The site posed a mixed chemical problem: a helical surface where alanines, a cysteine and a tryptophan lay beside charged aspartates and arginines. A binder had to cover the nonpolar patch while leaving the charges either solvated or paired. The target was a four helix bundle protein from a Myxococcales bacterium, and the binder was an antibody Fv.

Target sequence: MTTYELTVDMVRAMRPVLERIARQDPDLARQLRRAAASVPLNVAEGLPSRGRNRGAHLQRALGSARECVACLDVAGALGYASETLVADARARVDRCCAALWCLVHRPRW

Starting Fv: VH: QVQLQQPGAELVKPGASVKLSCKASGYTFTFYFMNWVKQRPGQGLEWIGNVYPEYGNTNYNEKFKNKATLTVDTSSSTAYMQLSSLTSDDSAFYYCVRSTFSTRFYWGQGTLVTVSA VL: EIVMTQAAPSVPVTPGESVSISCRSSKSVYDPGFGTYLNWFLQRPGQSPQLLIYRVSNRDSGVPDRFSGSGSETAFTLRTSRVEAEDVGVYYCMQSNPGSRTFGSGTKLELK

The two are predicted to dock like this:
Amino acid sequence: MTTYELTVDMVRAMRPVLERIARQDPDLARQLRRAAASVPLNVAEGLPSRGRNRGAHLQRALGSARECVACLDVAGALGYASETLVADARARVDRCCAALWCLVHRPRW
Amino acid sequence: QVQLQQPGAELVKPGASVKLSCKASGYTFTFYFMNWVKQRPGQGLEWIGNVYPEYGNTNYNEKFKNKATLTVDTSSSTAYMQLSSLTSDDSAFYYCVRSTFSTRFYWGQGTLVTVSA
Amino acid sequence: EIVMTQAAPSVPVTPGESVSISCRSSKSVYDPGFGTYLNWFLQRPGQSPQLLIYRVSNRDSGVPDRFSGSGSETAFTLRTSRVEAEDVGVYYCMQSNPGSRTFGSGTKLELK
Repeated sequence: MTTYELTVDMVRAMRPVLERIARQDPDLARQLRRAAASVPLNVAEGLPSRGRNRGAHLQRALGSARECVACLDVAGALGYASETLVADARARVDRCCAALWCLVHRPRW
Repeated sequence: QVQLQQPGAELVKPGASVKLSCKASGYTFTFYFMNWVKQRPGQGLEWIGNVYPEYGNTNYNEKFKNKATLTVDTSSSTAYMQLSSLTSDDSAFYYCVRSTFSTRFYWGQGTLVTVSA
Repeated sequence: EIVMTQAAPSVPVTPGESVSISCRSSKSVYDPGFGTYLNWFLQRPGQSPQLLIYRVSNRDSGVPDRFSGSGSETAFTLRTSRVEAEDVGVYYCMQSNPGSRTFGSGTKLELK
């Protein structure tokens, strides 16, 4: 499994929690969907790039992953989805955060 | 289910080296940090370092960078820690600990290393 | 580096009491891009440590709701209400930046 595939898998894992959020707060669901999709899109741009452009895209991917966590925490706090559903989604994002952090901090070559 | 299998004990002589193993199962080995932690009997916990198996990144506590070497074998889902130039101060439990970025910490049962002449 | 201090090495308790355990860091453990990665672990006698609380206040799966965490930047508290016998053990805080992680010295919860 590649890092890109890992991030797409994270987006796939968002589907159940997105459906629950959308029933109560379509604006929050749209925000989470946008942030989640931004992660693999920035990975696809960043991994084949070099220098500052590579770092910038990978940093955006990591930032979008953090936004996913914030959206999920808000959804949990407002009771839009069960604690289990939110925790499962957060864990998938956190796994992506580990990979992205390592890519951002890895020597260029 | 997640499992981290460590040998129960290792008896080694001063000045020698030992290579401790941690065999992982029940999860995707390559996308989780593997951390190593020292605990002397009756004492607290010290983080030694970690490895991210997919990229091979390692991070070490400065205290241990000349003592411990962390490696992985992704084909067997096994993490290793080699301890060099052993002294009695190295006698301790050594745990492997799986983690993501901020959560999903899972501890092995530990290996008791005893350094004795 | 970041030193994590737990001032009380032990706290004697009676079952049913509420208890607070403190942890302080020598520097802020807040990361503007990642938030605050302060965790709490319990090591019961004869066992390896287990995660209780991550990111200051989030309970791990299966952890009873009598456990709660709070704090900010350099000062953190783990609280357990109505202590039970199974809560006996050593509690460790840990700051968990992926590149550098540091444990507190531990606080032992003992039955009176």

All structures were computed, so every effect on binding is a prediction rather than a measurement. Residues were numbered sequentially along each chain, not by an antibody scheme, with heavy and light marking the binder's chains. Each mutant was built on and compared with the reference, the best design so far, initially the starting Fv.

## Mutant 1

Heavy p.Phe31Tyr + light p.Tyr37Gly weakened the modelled interaction. In CDR-H1, heavy Phe31 had rested against target Met1, Leu6 and Arg95; the more polar tyrosine kept only the latter two, while heavy Asn59 gained contact with target Trp101. Light position 37 made no persistent target contact in either form, but removing its ring may have loosened CDR-L1. Either mutation could have been responsible.

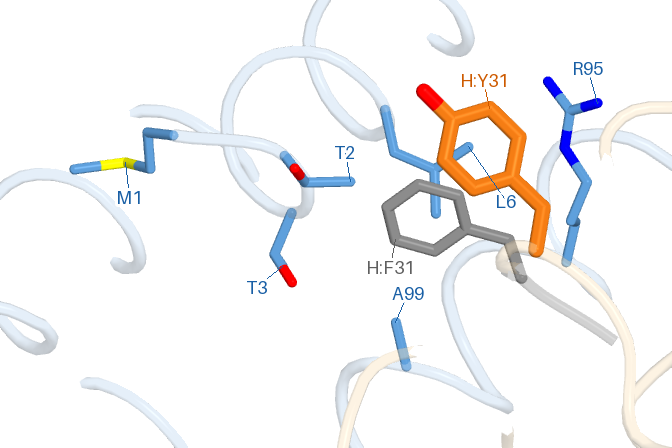
Heavy p.Phe31Tyr, with the old side chain in gray, the new in orange, and target residues including Met1, Leu6 and Arg95 in blue. Here and below, any dashes link polar atoms that lie close in one sampled model; the discussion ignores those that don't recur across predictions.

## Mutant 2

With heavy p.Phe31Gln + heavy p.Tyr55Arg + heavy p.Thr103His, the Fv was far less likely to bind, by the model. Heavy Tyr55, in CDR-H2, had hydrogen-bonded to target Thr3 and covered Ala99, Cys102 and Leu103, while heavy Thr103 had touched target Asp94. No reliable complex emerged. Trading two aromatic rings for flexible polar side chains plausibly cost nonpolar packing.

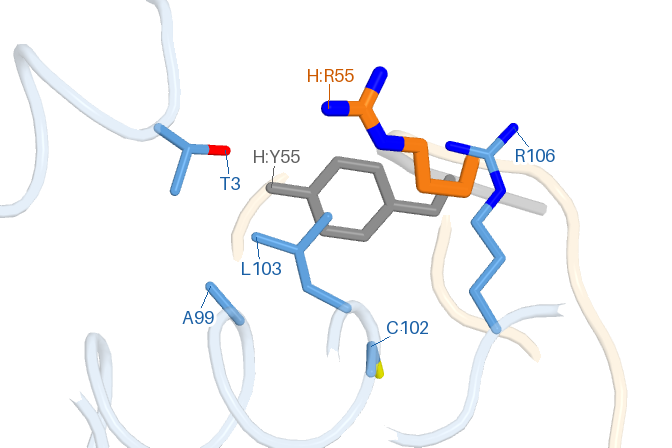
Heavy p.Tyr55Arg, overlaid on the reference pose, near target Thr3, Ala99, Cys102 and Leu103.

## Mutant 3

Heavy p.Thr28Asp + heavy p.Thr58Ile + light p.Asp31Met was predicted to bind more tightly and became the reference. In CDR-H1, heavy Thr28 had grazed target Arg95, and aspartate grazed both Arg95 and Met1. The other two positions had no lasting target contact before or after. A carboxylate near arginine may have helped electrostatically, but the direct contacts did not explain the gain.

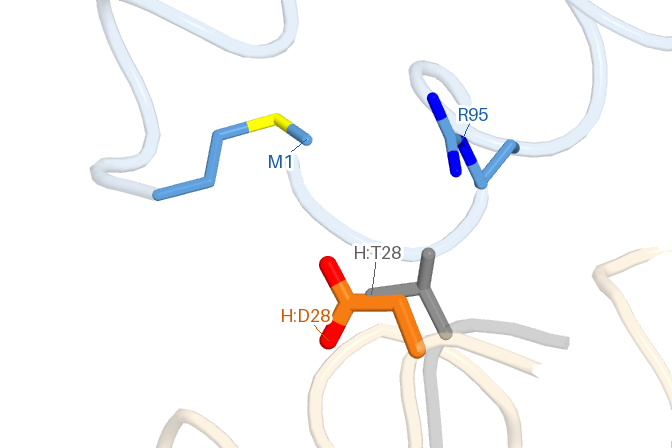
Heavy p.Thr28Asp beside target Met1 and Arg95.

## Mutant 4

The modelled interaction became much weaker with heavy p.Tyr52Phe + heavy p.Tyr55Arg. In the reference CDR-H2, heavy Tyr52 lay over target Ala98, Ala99 and Cys102 and hydrogen-bonded to the Ala99 backbone. Heavy Tyr55 now also met target Arg106, through packing and a backbone hydrogen bond. The mutant could not be placed with confidence. An arginine near target Arg106 might have been repelled, though this pair did not isolate that effect.

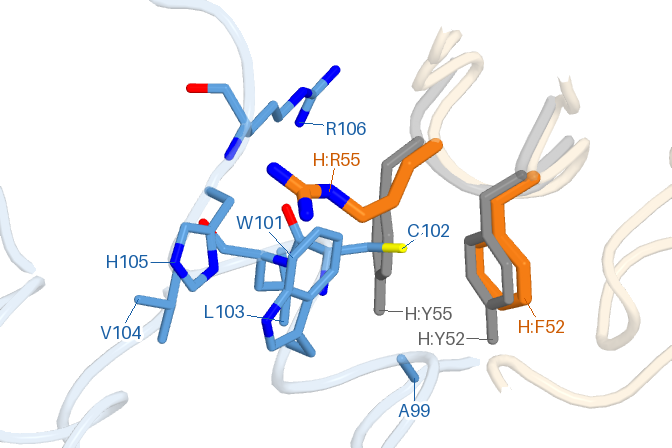
Heavy p.Tyr52Phe + heavy p.Tyr55Arg, overlaid on the reference pose, near target Ala99, Cys102, Leu103 and Arg106.

## Mutant 5

Light p.Arg55Met + light p.Pro98Leu was predicted to bind more weakly. Light Arg55, in CDR-L2, had packed against target Arg90 despite their like charges, whereas methionine scarcely reached it. In CDR-L3, leucine retained proline's contact with target Trp101, and light Phe34 picked up target Leu62. Any relief of repulsion was apparently outweighed, perhaps by lost packing or by loss of proline's restraint on the loop.

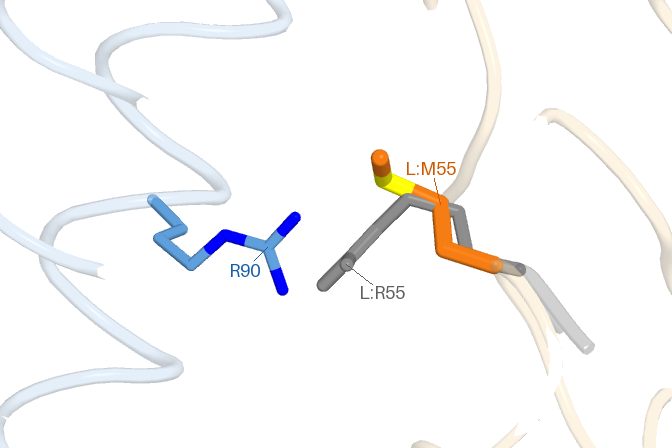
Light p.Arg55Met beside target Arg90.

## Mutant 6

Heavy p.Phe31Ile + heavy p.Tyr55Asp made binding much less likely, by the model. The reference's heavy Phe31 spanned target Met1, Thr3, Leu6 and Arg95, a spread that branched isoleucine might cover poorly. Aspartate would have put a short, charged group where heavy Tyr55 covered target Ala99, Cys102 and Leu103. Both explanations remained inferences, since the mutant had no dependable binding orientation.

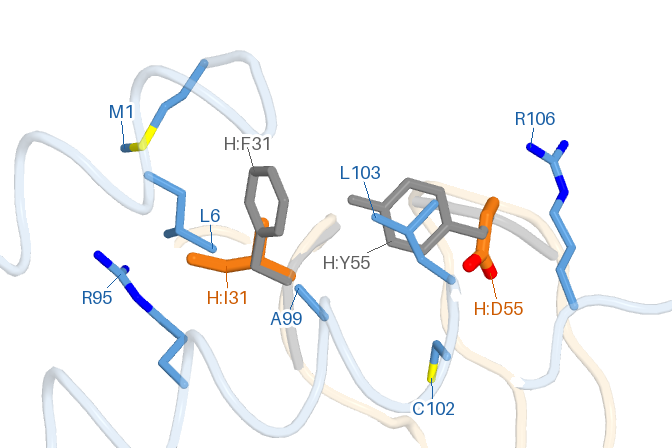
Heavy p.Phe31Ile + heavy p.Tyr55Asp, overlaid on the reference pose, near target Met1, Leu6, Arg95, Cys102 and Leu103.

## Mutant 7

Predicted binding fell sharply for heavy p.Phe33Tyr + heavy p.Tyr55Leu + heavy p.Thr100Val. Heavy Phe33, in CDR-H1, had sat against target Ala98 and Cys102, which tyrosine only brushed. Heavy Leu55 still covered target Cys102 and Leu103 but lost the Thr3 hydrogen bond and the packing against Ala99 and Arg106.

In CDR-H3, valine resembled threonine in shape but lacked the hydroxyl to bond with target Asp94. Hydrogen bonds from heavy Tyr52 to target Ala99 and from the heavy Phe101 backbone to target Asp94 also disappeared, suggesting that the disturbance had spread.

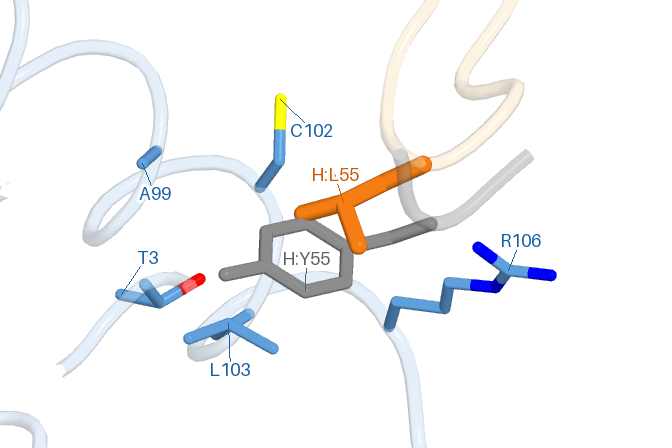
Heavy p.Tyr55Leu among target Thr3, Ala99, Cys102, Leu103 and Arg106.

## Mutant 8

Heavy p.Tyr55Asn + light p.Gly35Ala gave a far weaker modelled interaction, with no trustworthy placement on the target. Asparagine could form hydrogen bonds, but probably lacked the reach to engage target Thr3 while covering Cys102 and Leu103. Light Gly35 had made no stable target contact, although an added methyl group could have strained CDR-L1.

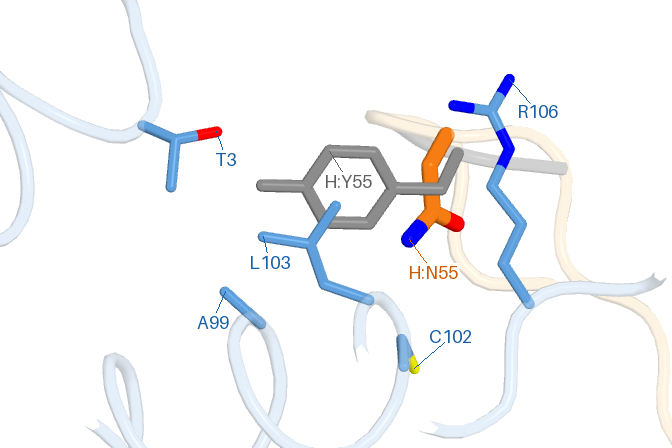
Heavy p.Tyr55Asn, overlaid on the reference pose, near target Thr3, Cys102 and Leu103.

## Mutant 9

The model rated heavy p.Phe33Asn + light p.Gly99Asn far less likely to bind and left its orientation uncertain. Heavy Phe33 had covered target Ala98 and Cys102, small nonpolar residues that presumably suited a broad ring better than an amide. Light Gly99 had just skimmed target Trp101, so a side chain there might have crowded the interface or reshaped CDR-L3.

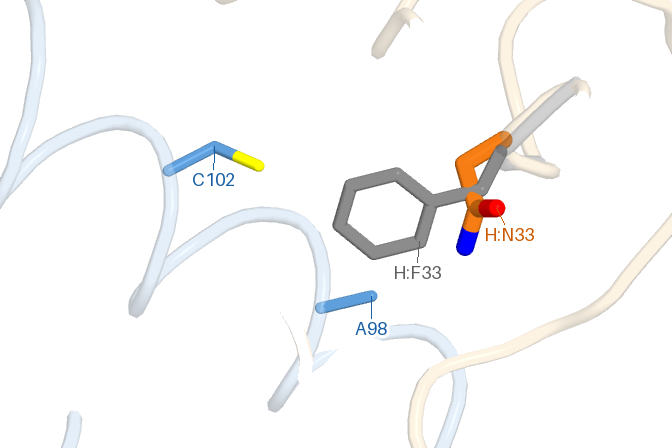
Heavy p.Phe33Asn, overlaid on the reference pose, near target Ala98 and Cys102.

## Mutant 10

Heavy p.Tyr52Leu + heavy p.Thr100Asn was predicted to bind much more weakly. The mutations removed a flat ring from target Ala98, Ala99 and Cys102 and a hydroxyl partner from target Asp94. Leucine may have fitted that surface poorly, and asparagine would have offered a different hydrogen-bond geometry, but the complex was too uncertain to show new contacts.

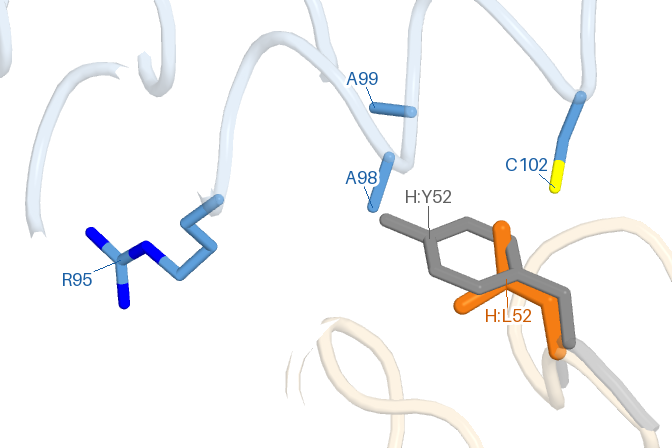
Heavy p.Tyr52Leu, overlaid on the reference pose, near target Ala98, Ala99 and Cys102.

## Mutant 11

After heavy p.Phe101Lys + light p.Pro98Val, the modelled interaction was far weaker, and no convincing complex formed. Heavy Phe101, in CDR-H3, had bonded to target Asp94 through its backbone and packed against Asp94, Cys97, Ala98 and Trp101. Burying lysine's charge there was probably costly, even with an aspartate nearby. The loss of light Pro98, another partner of target Trp101, may have contributed.

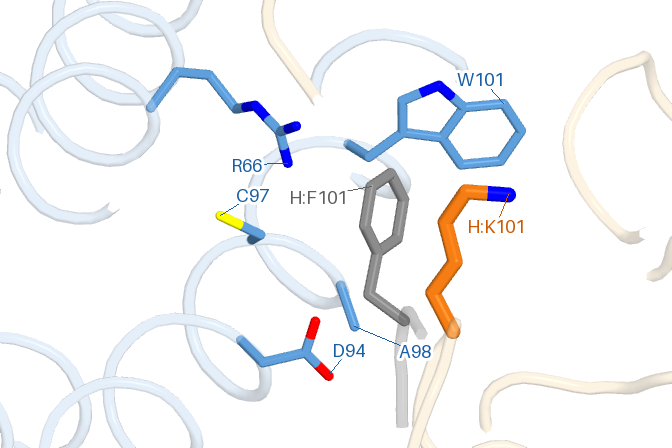
Heavy p.Phe101Lys, overlaid on the reference pose, near target Asp94, Cys97, Ala98 and Trp101.

## Mutant 12

Heavy p.Phe31Trp + heavy p.Tyr52Met greatly weakened predicted binding. Tryptophan kept phenylalanine's partners and added target Thr2 and Ala99. Heavy Met52 still touched target Ala99 and Cys102 but gave up Ala98 and the hydrogen bond to Ala99. Wider contact at heavy position 31 thus did not ensure a better design; the bulkier ring may have fitted awkwardly, or the missing ring at heavy 52 may have dominated.

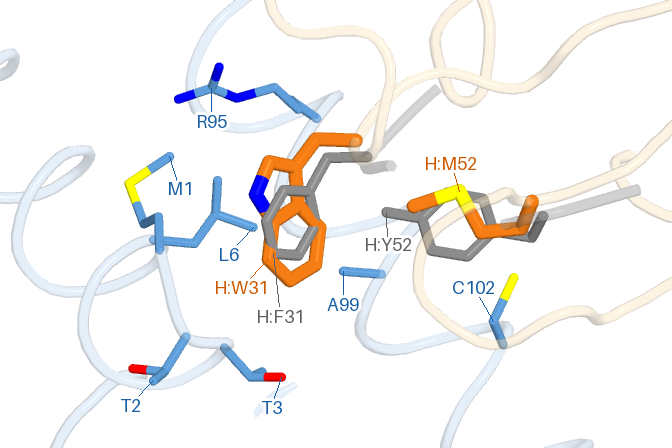
Heavy p.Phe31Trp + heavy p.Tyr52Met beside target Met1, Thr2, Leu6, Arg95, Ala99 and Cys102.

## Mutant 13

Heavy p.Tyr52Phe + light p.Phe34Tyr strengthened the modelled interaction, and both mutations passed into the reference. Heavy Phe52 preserved the packing on target Ala98, Ala99 and Cys102 without the hydrogen bond. In CDR-L1, light Tyr34 kept target Arg66 and Trp101 and added Leu62.

Neither mutation could be credited alone. However, the hydroxyl at heavy 52 was dispensable here, which pointed to heavy Arg55 as the likelier problem in mutant 4.

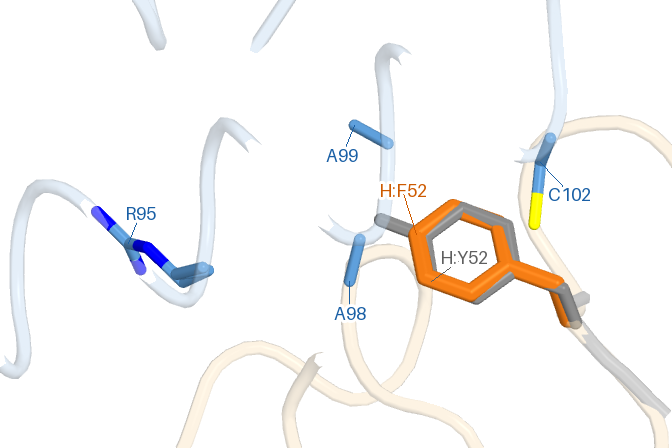
Heavy p.Tyr52Phe beside target Arg95, Ala98, Ala99 and Cys102.

## Mutant 14

Heavy p.Thr100Gly + heavy p.Ser102Arg left the Fv much less likely to bind, by the model. Both original CDR-H3 side chains had hydrogen-bonded to target Asp94. Glycine hardly touched it, and arginine kept only the backbone bond. Heavy Thr103 lost its own backbone bond to that aspartate, and heavy Arg104 lost a salt bridge to target Asp88 and contact with Ala91. A positive charge seemed a poor substitute for small, well-placed donors.

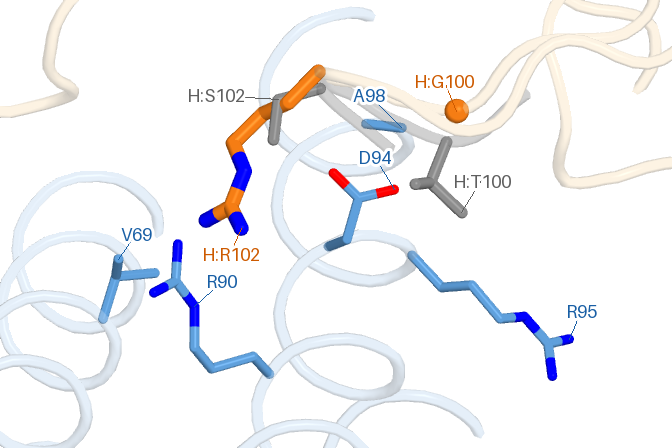
Heavy p.Thr100Gly + heavy p.Ser102Arg beside target Arg90, Asp94 and Arg95.

## Mutant 15

For heavy p.Tyr55Glu + light p.Tyr54Trp, predicted binding was far weaker, and the binding orientation was unresolved. Glutamate might have paired with target Arg106, but probably could not replace tyrosine's cover of target Ala99, Cys102 and Leu103. Light Tyr54, a framework residue, had made only glancing contact with target Arg90, and the effect of enlarging it remained unknown.

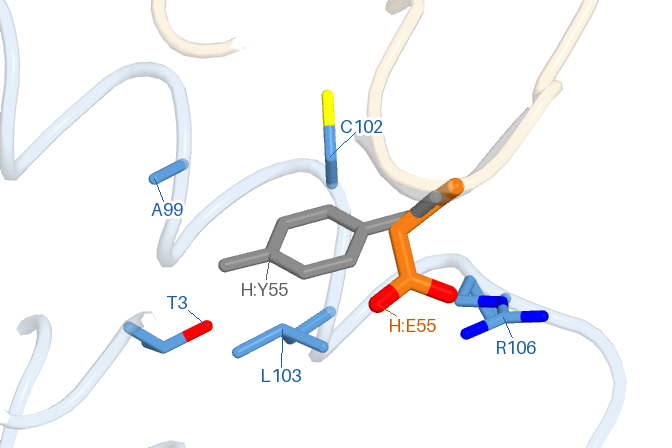
Heavy p.Tyr55Glu, overlaid on the reference pose, near target Ala99, Cys102, Leu103 and Arg106.

## Final design

Mutant 13 was the best design and was predicted to bind far more tightly than the starting Fv, with a confidently modelled interface. It carried heavy p.Thr28Asp + heavy p.Tyr52Phe + heavy p.Thr58Ile + light p.Asp31Met + light p.Phe34Tyr.

Final Fv: VH: QVQLQQPGAELVKPGASVKLSCKASGYDFTFYFMNWVKQRPGQGLEWIGNVFPEYGNINYNEKFKNKATLTVDTSSSTAYMQLSSLTSDDSAFYYCVRSTFSTRFYWGQGTLVTVSA VL: EIVMTQAAPSVPVTPGESVSISCRSSKSVYMPGYGTYLNWFLQRPGQSPQLLIYRVSNRDSGVPDRFSGSGSETAFTLRTSRVEAEDVGVYYCMQSNPGSRTFGSGTKLELK

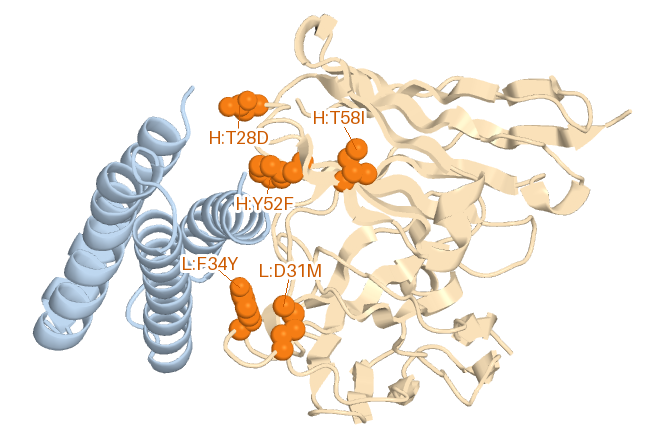
The whole final complex, with the target in pale blue, the binder in pale orange and side chains that differ from the start as orange spheres.

## What the predictions favored

Because mutations always came in groups, preferences at single positions were inferred. The predictions favored aromatic rings over the target's nonpolar stretch from Cys97 to Leu103: phenylalanine at heavy 33 and 101, phenylalanine or tyrosine at heavy 52, and tyrosine at heavy 55, which also bonded to target Thr3. Around this core, heavy Phe31 covered the target's N-terminal residues and Arg95, while light Tyr34 and Pro98 met target Trp101.

Target Asp94 was best served by the small hydroxyl side chains of heavy Thr100 and Ser102, together with the CDR-H3 backbone. Further out, the final model paired heavy Arg104 with target Asp88, light Arg55 with target Asp73, and light Arg59 with target Glu83.

The predictions argued against replacing the core rings with charged, small polar or aliphatic side chains, most consistently at heavy 55, where every mutant carrying arginine, aspartate, leucine, asparagine or glutamate fared far worse. They also disfavored the combinations that replaced heavy Phe31 or light Pro98, added a hydroxyl to heavy Phe33, or took the hydroxyl donors away from target Asp94.